The target was a bacterial glutamyl-tRNA amidotransferase, or possibly one domain of it, with the sequence MSIQEQLTAALKDAMKSGDTVRVSAIRMLRADIKNKEIEVKGPLKDADVIALIHKRIKKHKESIDQFEKANRQDLVEQEKKELAVLDPYLPKLLSGAELEKKLQAILDRVGATSAKEMGQVMKAIQTELSGQVDMKEVSQLVKNKLS

The starting design, a 76-residue minibinder, had the sequence DESRRIYYINNLFNFSDQFFLQMDRALVRYQVKRKKAKGKKGKKKKKLKKKFRAEVAEITDDYLEAIATILDLMLQ

In silico complex, binder last:
């Protein structure tokens, strides 16, 4: 089930249950999705929606800073609640032994033994593990493995 | 049925409260940005007011849609 399908179902349930925080958070994201679909003139993939979720979370964090400076802690708490609604729609990132296993498999397949192949390895990782890994963490791990 | 009707009437009240919260939030956001634009050119202040009005319109549309949805559920 796509993220957009999940959002549509969650919005319906939130309205039925009177979960106004969830309704607010989902509607803001859905508006971002609609605007992006108009911009690219077509439907979005889950990867595009994930990018929009990250952008929305950044906007929530900016609002938190603004409301803290305005001494409006009640609005800060509202922003935090809405931000928390979005987290479950982000994929769980690979980490630990599972991440190491997948990275080593890619290194073996590419035949990478040195930093000279770093670009080739990172391109393969982005292709095969896109949205499943923190690319900053992965970059450091691959650099260590190739050094 | 009476419990179901009371349940959805409470949802209507919850969304009315959300509407006022969202309006308060929009106003505070505008006021903060307006203070940061103090001493700036009038074109920037005009753009901020236009953005605020657009946000208010969106909040109003979302509220009306929520009310209509809940009323439809009550009438099922």
């Amino acid at each position: 089930m796509s993220i957009q399908e999940q959002l549509t179902a969650a919005l319906k349930d939130a309205m039925k249950s009177g979960d106004t925080v969830r309704v607010s958070a989902i509607r803001m994201l859905r508006a971002d999705i609609k605007n992006k679909e108009i911009e690219v003139k077509g439907p979005l993939k889950d990867a595009d929606v994930i990018a929009l979720i990250h952008k929305r979370i950044k906007k929530h964090k900016e609002s938190i800073d603004q409301f803290e400076k305005a001494n409006r802690q009640d609005l800060v708490e509202q922003e935090k609640k809405e931000l928390a609604v979005l987290d479950p729609y982000l994929p769980k990132l690979l980490s630990g032994a599972e991440l190491e296993k997948k990275l080593q498999a890619i290194l073996d397949r590419v035949g990478a033994t040195s930093a000279k192949e770093m670009g080739q390895v990172m391109k393969a990782i982005q292709t095969e593990l896109s949205g499943q890994v923190d690319m900053k963490e992965v970059s450091q791990l691959v650099k260590n493995k190739l050094s | 049925d009476e419990s179901r009707r009371i349940y959805y009437i409470n949802n209507l009240f919850n969304f009315s409260d959300q509407f006022f919260l969202q309006m308060d939030r929009a106003l505070v956001r505008y006021q903060v940005k307006r203070k940061k634009a103090k001493g700036k050119k009038g074109k920037k202040k005009k753009k901020l007011k236009k953005k605020f009005r657009a946000e208010v319109a969106e909040i109003t549309d979302d509220y009306l849609e929520a009310i209509a949805t809940i009323l439809d559920l009550m009438l099922q």

The site was largely helical. One part centred on target M15, K16, T20, V23 and R27, and another on target F67 and L75, bordered by R72, D74, E79 and E82. The binder's first helix spanned both parts, while its second lay against target M15, K16 and R27. All structures and all effects on binding were computed, not measured.

The first trial was V28A+R29V+I70F. Binder V28 had rested against target F67 and L75, R29 had formed a salt bridge with target E79, and I70 had grazed target M15. The variant was predicted to bind far less tightly than the starting design. It could not be placed reliably, so losing hydrophobic contact and a charge pair is only a possible explanation.

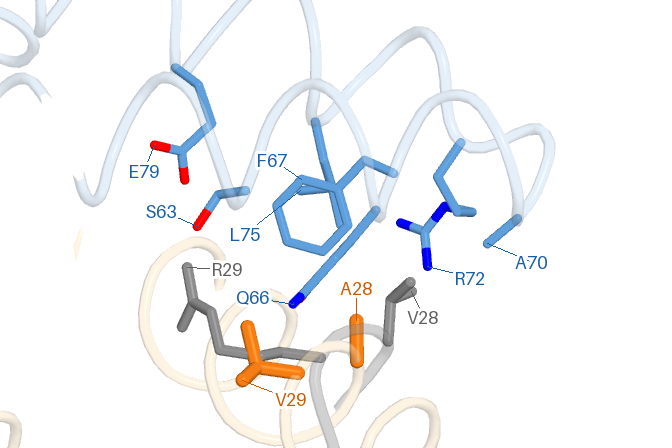
V28A and R29V near target F67, L75 and E79, with old side chains gray, new ones orange and target residues blue. In every panel, a dashed line is a polar contact in that particular model; some don't hold up in repeat predictions, and the text doesn't count them.

In F15I+D24R, binder F15 had covered target M15, T20 and V23, while D24 had paired with target R72, close to the like-charged D74. Benchmarked against the starting design, the variant ranked far lower for predicted binding. Its position was again uncertain. Isoleucine may have covered the patch poorly, or arginine may have been repelled by target R72.

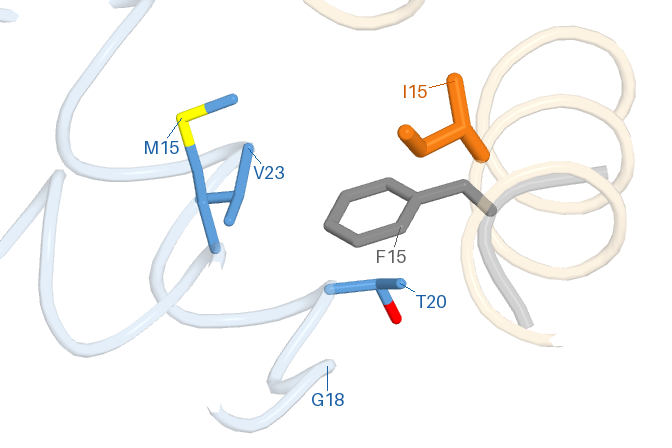
F15I beside target M15, T20 and V23.

Q18M+E58Q replaced a glutamine lying against target T20 and a glutamate that brushed target A31. Predicted binding improved, and the variant became the working design. Binder M18 reached target V21 and S24 as well as T20, Q58 made no lasting contact, and A66 now met target M15. The wider nonpolar contact of methionine was the likelier cause, although it was not tested alone.

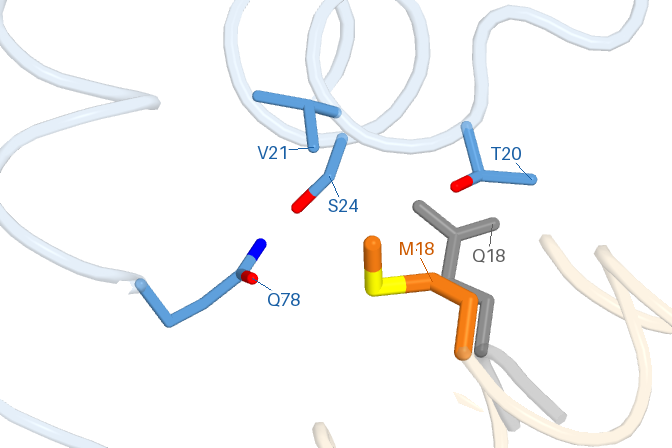
Q18M beside target T20, V21 and S24.

L21M+R25E changed binder L21, which had touched target Q78, and R25, which had lain on target F67 and bridged to E79 and E82. The computed result was far worse than for the working design. No dependable structure emerged, but a glutamate facing two target carboxylates would plausibly have turned attraction into repulsion.

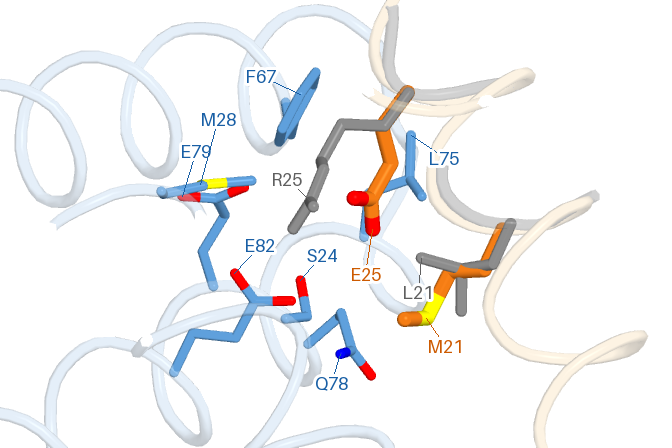
R25E and L21M, laid onto the earlier pose, near target F67, Q78, E79 and E82.

In Y7H+D62E, binder Y7 had hydrogen-bonded to the backbone of target K16, and D62 had lain against target R27 with a backbone hydrogen bond. Predicted affinity stayed about where it was, and the working design was retained. Both replacements preserved these interactions, which probably explained the tolerance. Binder H7 also touched target S17, and small gains elsewhere accompanied the loss of the salt bridge from binder E65 to target R27.

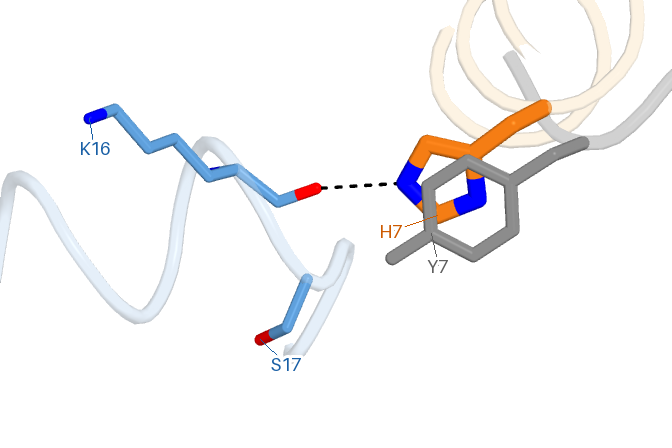
Y7H beside target K16 and S17.

R29E+L73K altered the arginine paired with target E79 and the leucine resting on target K16. The variant was predicted to bind far less tightly than the working design. Binder E29 touched target F67 but had no salt bridge, and K73 made no persistent contact. Each mutation put a charge near a target residue of the same sign, so either could have been responsible.

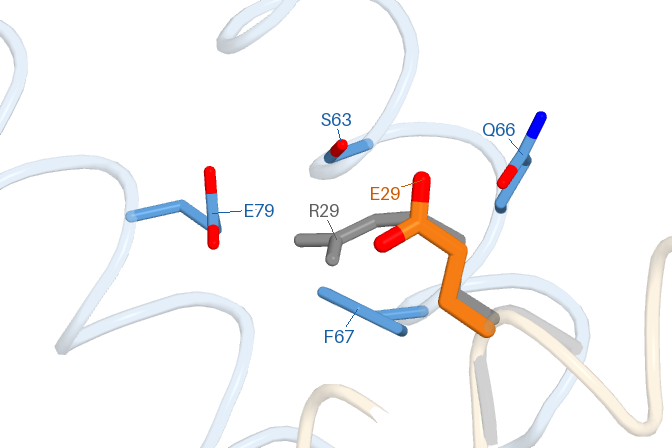
R29E near target F67 and E79.

D24I+K36V replaced the aspartate paired with target R72 and a lysine with no regular target contact. Against the working design, it ranked lower for predicted binding. Binder I24 met target L75, V36 stayed clear, and D62 lost its hydrogen bond to target R27. The new hydrophobic contact apparently did not repay the lost polar ones.

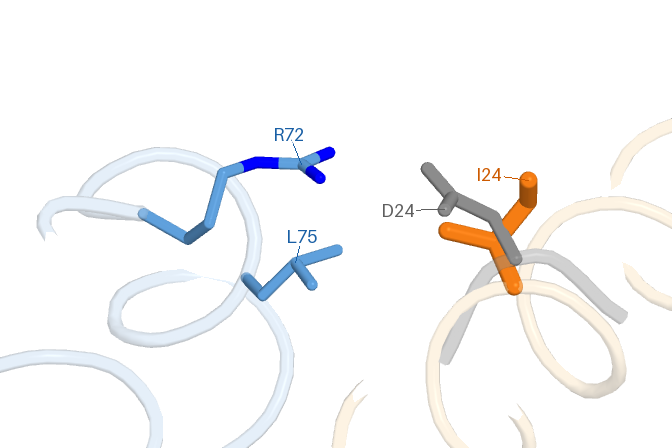
D24I near target R72 and L75.

R25K+E65G changed binder R25, which had engaged target F67, E79 and E82, and E65, which had lain against and paired with target R27. Predicted binding held roughly steady, and the working design stood. Binder K25 kept both salt bridges and touched target F67, L75 and Q78, whereas G65 scarcely reached target R27. Lysine thus seemed an adequate substitute and the glutamate dispensable, unless a gain had masked a loss.

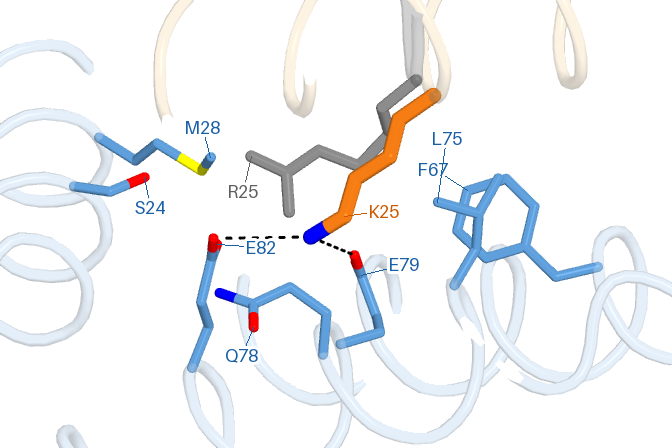
R25K among target F67, L75, Q78, E79 and E82.

In F15M+R29K+E65I, the original residues had contacted, respectively, the target's M15, T20 and V23 patch, its E79 and its R27. The computed outcome was worse than for the working design. The new methionine touched only target T20. Binder K29 lay on target F67 without bridging to E79, and I65 touched target R27, whose salt bridge passed to binder D62. Thinner coverage of the patch and the missing bridge to E79 were both plausible causes.

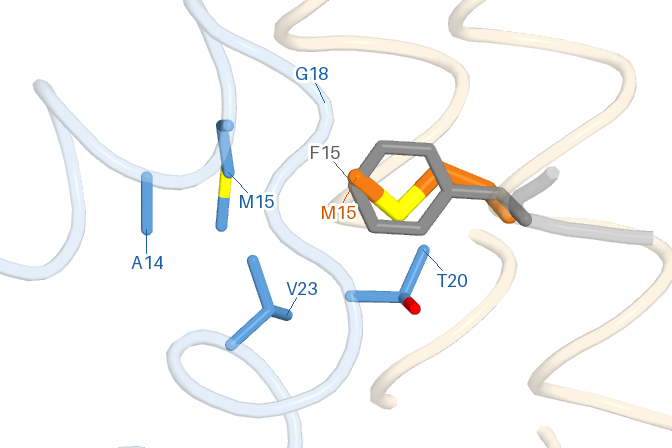
F15M beside target M15, T20 and V23.

N14K+V28T replaced an asparagine at the fringe of target G18 and T20 and the valine on target F67 and L75. Predicted affinity rose, making this the working design. Binder K14 settled against target G18, while T28 kept the valine's contacts and added a hydrogen bond to target R72. Threonine has nearly the shape of valine but carries a hydroxyl, which probably suited this polar edge of a hydrophobic patch, though K14 may have shared the credit.

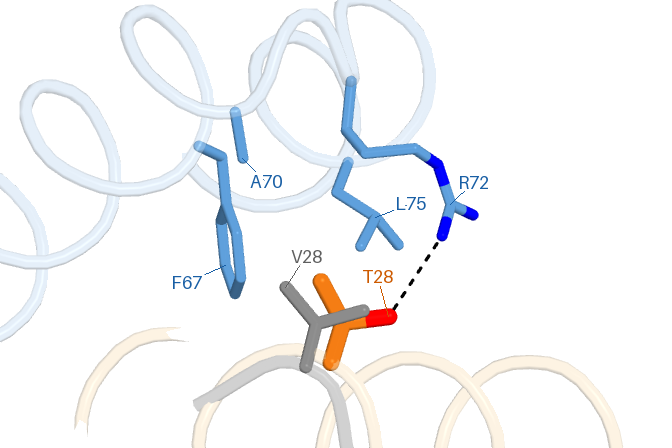
V28T among target F67, R72 and L75.

In F15Y+Q58Y, binder F15 had covered target M15, G18, T20 and V23, and Q58 had lacked a stable partner. The variant was predicted to bind less tightly than the working design. Binder Y15 kept target M15 and V23 and hydrogen-bonded to the backbone of the former, but left G18 and T20. Binder Y58 reached target A31. Accommodating the hydroxyl at position 15 may have drawn the ring off part of its patch.

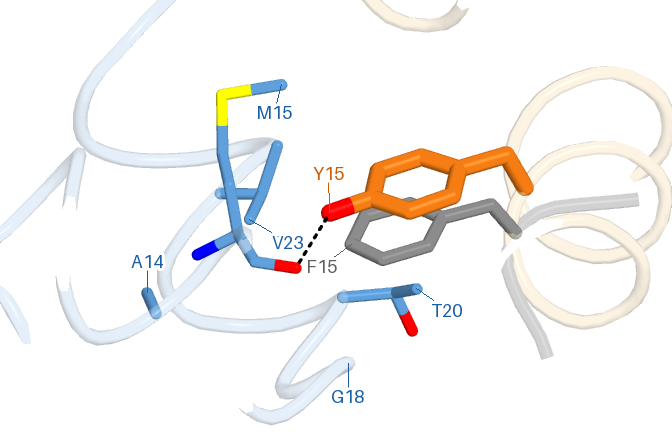
F15Y near target M15, G18, T20 and V23.

F15D+V32T changed the same phenylalanine and a valine that skimmed target Q66 and A70. Compared with the working design, it ranked far lower for predicted binding. Binder D15 left the patch to pair with target R27, T32 met target Q66, and both Y7 and N11 lost their hydrogen bonds to target K16. A small charged group probably could not replace the ring's nonpolar surface, even with a new salt bridge.

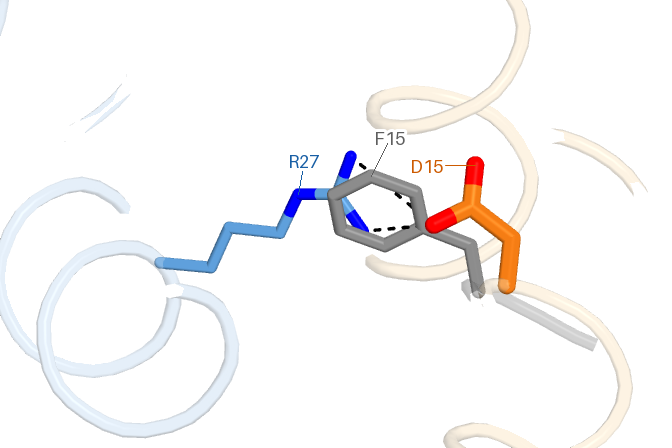
F15D and target R27, with the old binder laid onto the new pose.

N11R+V32E replaced the asparagine bonded to the backbone of target K16 and the valine near target Q66 and A70. Predicted binding deteriorated sharply relative to the working design. No trustworthy placement was found, leaving the cause open, although arginine may have been too bulky so near the target backbone.

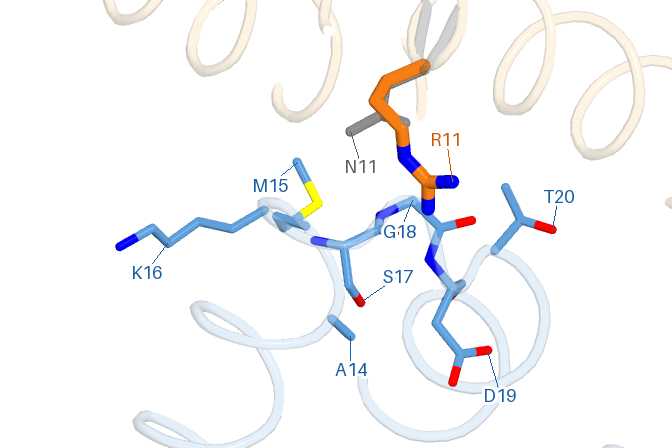
N11R, laid onto the earlier pose, near target K16, S17 and G18.

In Q58D+L73R, binder Q58 had made no consistent contact, and L73 had rested on target K16. The computed result was worse than for the working design. Binder D58 remained unengaged, while R73 brought its positive charge close to target K16. Together with the earlier lysine variant, this suggested that a cation was unwelcome there.

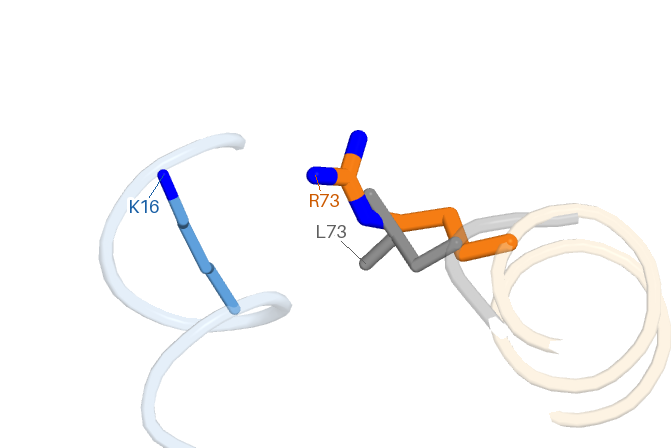
L73R beside target K16.

N11V+A66N+L73W changed the asparagine bonded to the backbone of target K16, the alanine on target M15 and the leucine on target K16. The variant was predicted to bind more tightly and became the working design. Binder V11 exchanged the hydrogen bond for contact with target G18. Binder N66 kept target M15 and hydrogen-bonded to R27, and W73 spread across target K12, M15 and K16. Its broad ring probably suited the methionine and the aliphatic stems of the lysines, but the three contributions could not be separated.

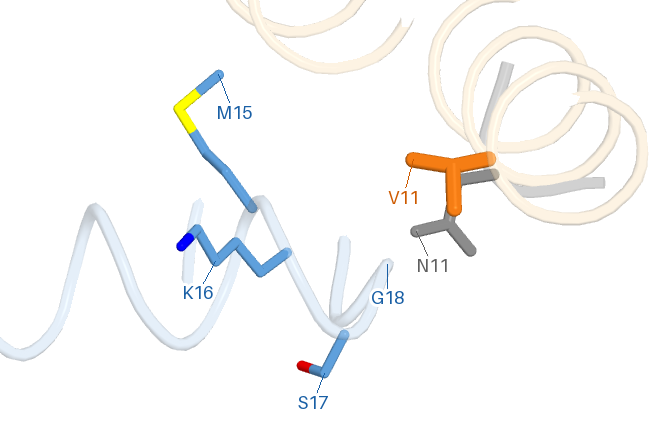
N11V beside target M15, K16, S17 and G18.

In R25H+N66W, binder R25 had touched target F67 and L75 and bridged to E79 and E82, while N66 had touched target M15 and bonded to R27. Set against the working design, the variant ranked far lower for predicted binding. Binder H25 kept the nonpolar contacts but offered only a hydrogen bond to target E79 in place of the salt bridges. Binder W66 added target V23 but lost the bond to R27. Extra surface contact seemingly could not replace these polar interactions.

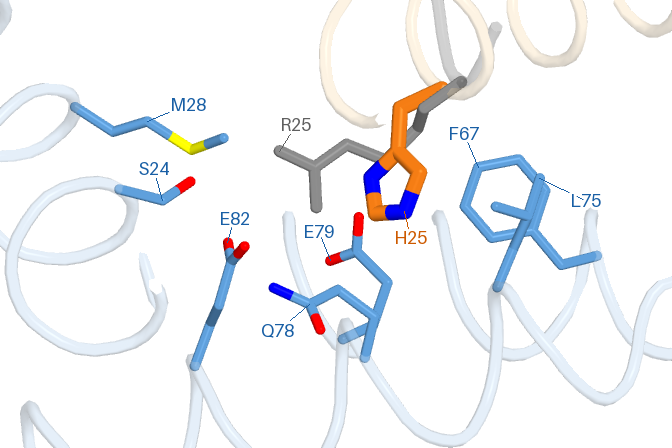
R25H among target F67, L75, E79 and E82.

F15M+R25S+Q58E replaced the phenylalanine on target M15, T20 and V23, the arginine paired with target E79 and E82, and the glutamine now touching target A31. Predicted binding deteriorated, and the working design was kept. The methionine reached only target V23, binder S25 formed no salt bridge and hardly met target F67 and L75, and E58 stayed on target A31. The losses at positions 15 and 25 probably both contributed.

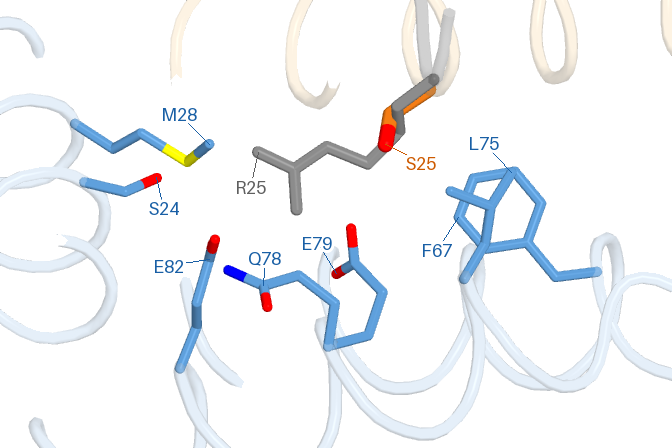
R25S near target F67, L75, E79 and E82.

The best design overall carried N11V+N14K+Q18M+V28T+E58Q+A66N+L73W. It had a confidently modelled interface and was predicted to bind far better than the starting design. Its sequence was DESRRIYYINVLFKFSDMFFLQMDRALTRYQVKRKKAKGKKGKKKKKLKKKFRAEVAQITDDYLENIATILDWMLQ

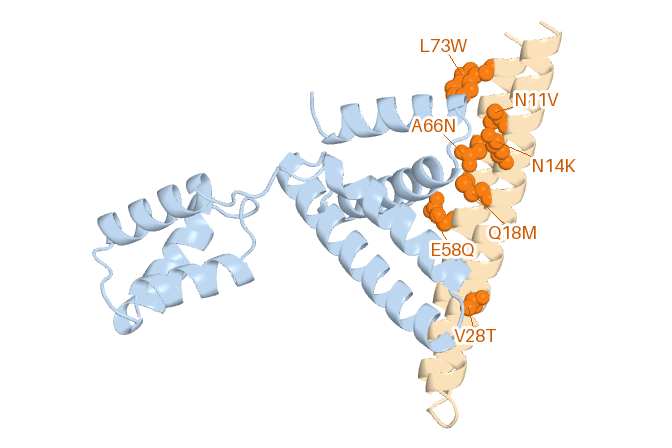
The final complex, with the target pale blue, the binder pale orange and side chains that differ from the start as orange spheres.

Because mutations always came in groups, these preferences remained inferences. Around target M15, T20 and V23, the predictions favored broad nonpolar coverage by binder F15 and M18, with V11 and K14 against target G18. They also favored W73 across target K12, M15 and K16, and a hydrogen-bonding N66 beside target R27. Around target F67 and L75, they favored a long cation, arginine or lysine, at binder position 25 for target E79 and E82, R29 for target E79, and D24 and T28 for target R72. Binder positions 7, 62 and 65 appeared more tolerant. The changes to avoid were replacing binder F15, removing the charges at positions 24, 25 or 29, and placing like charges together, particularly a cation at position 73 beside target K16.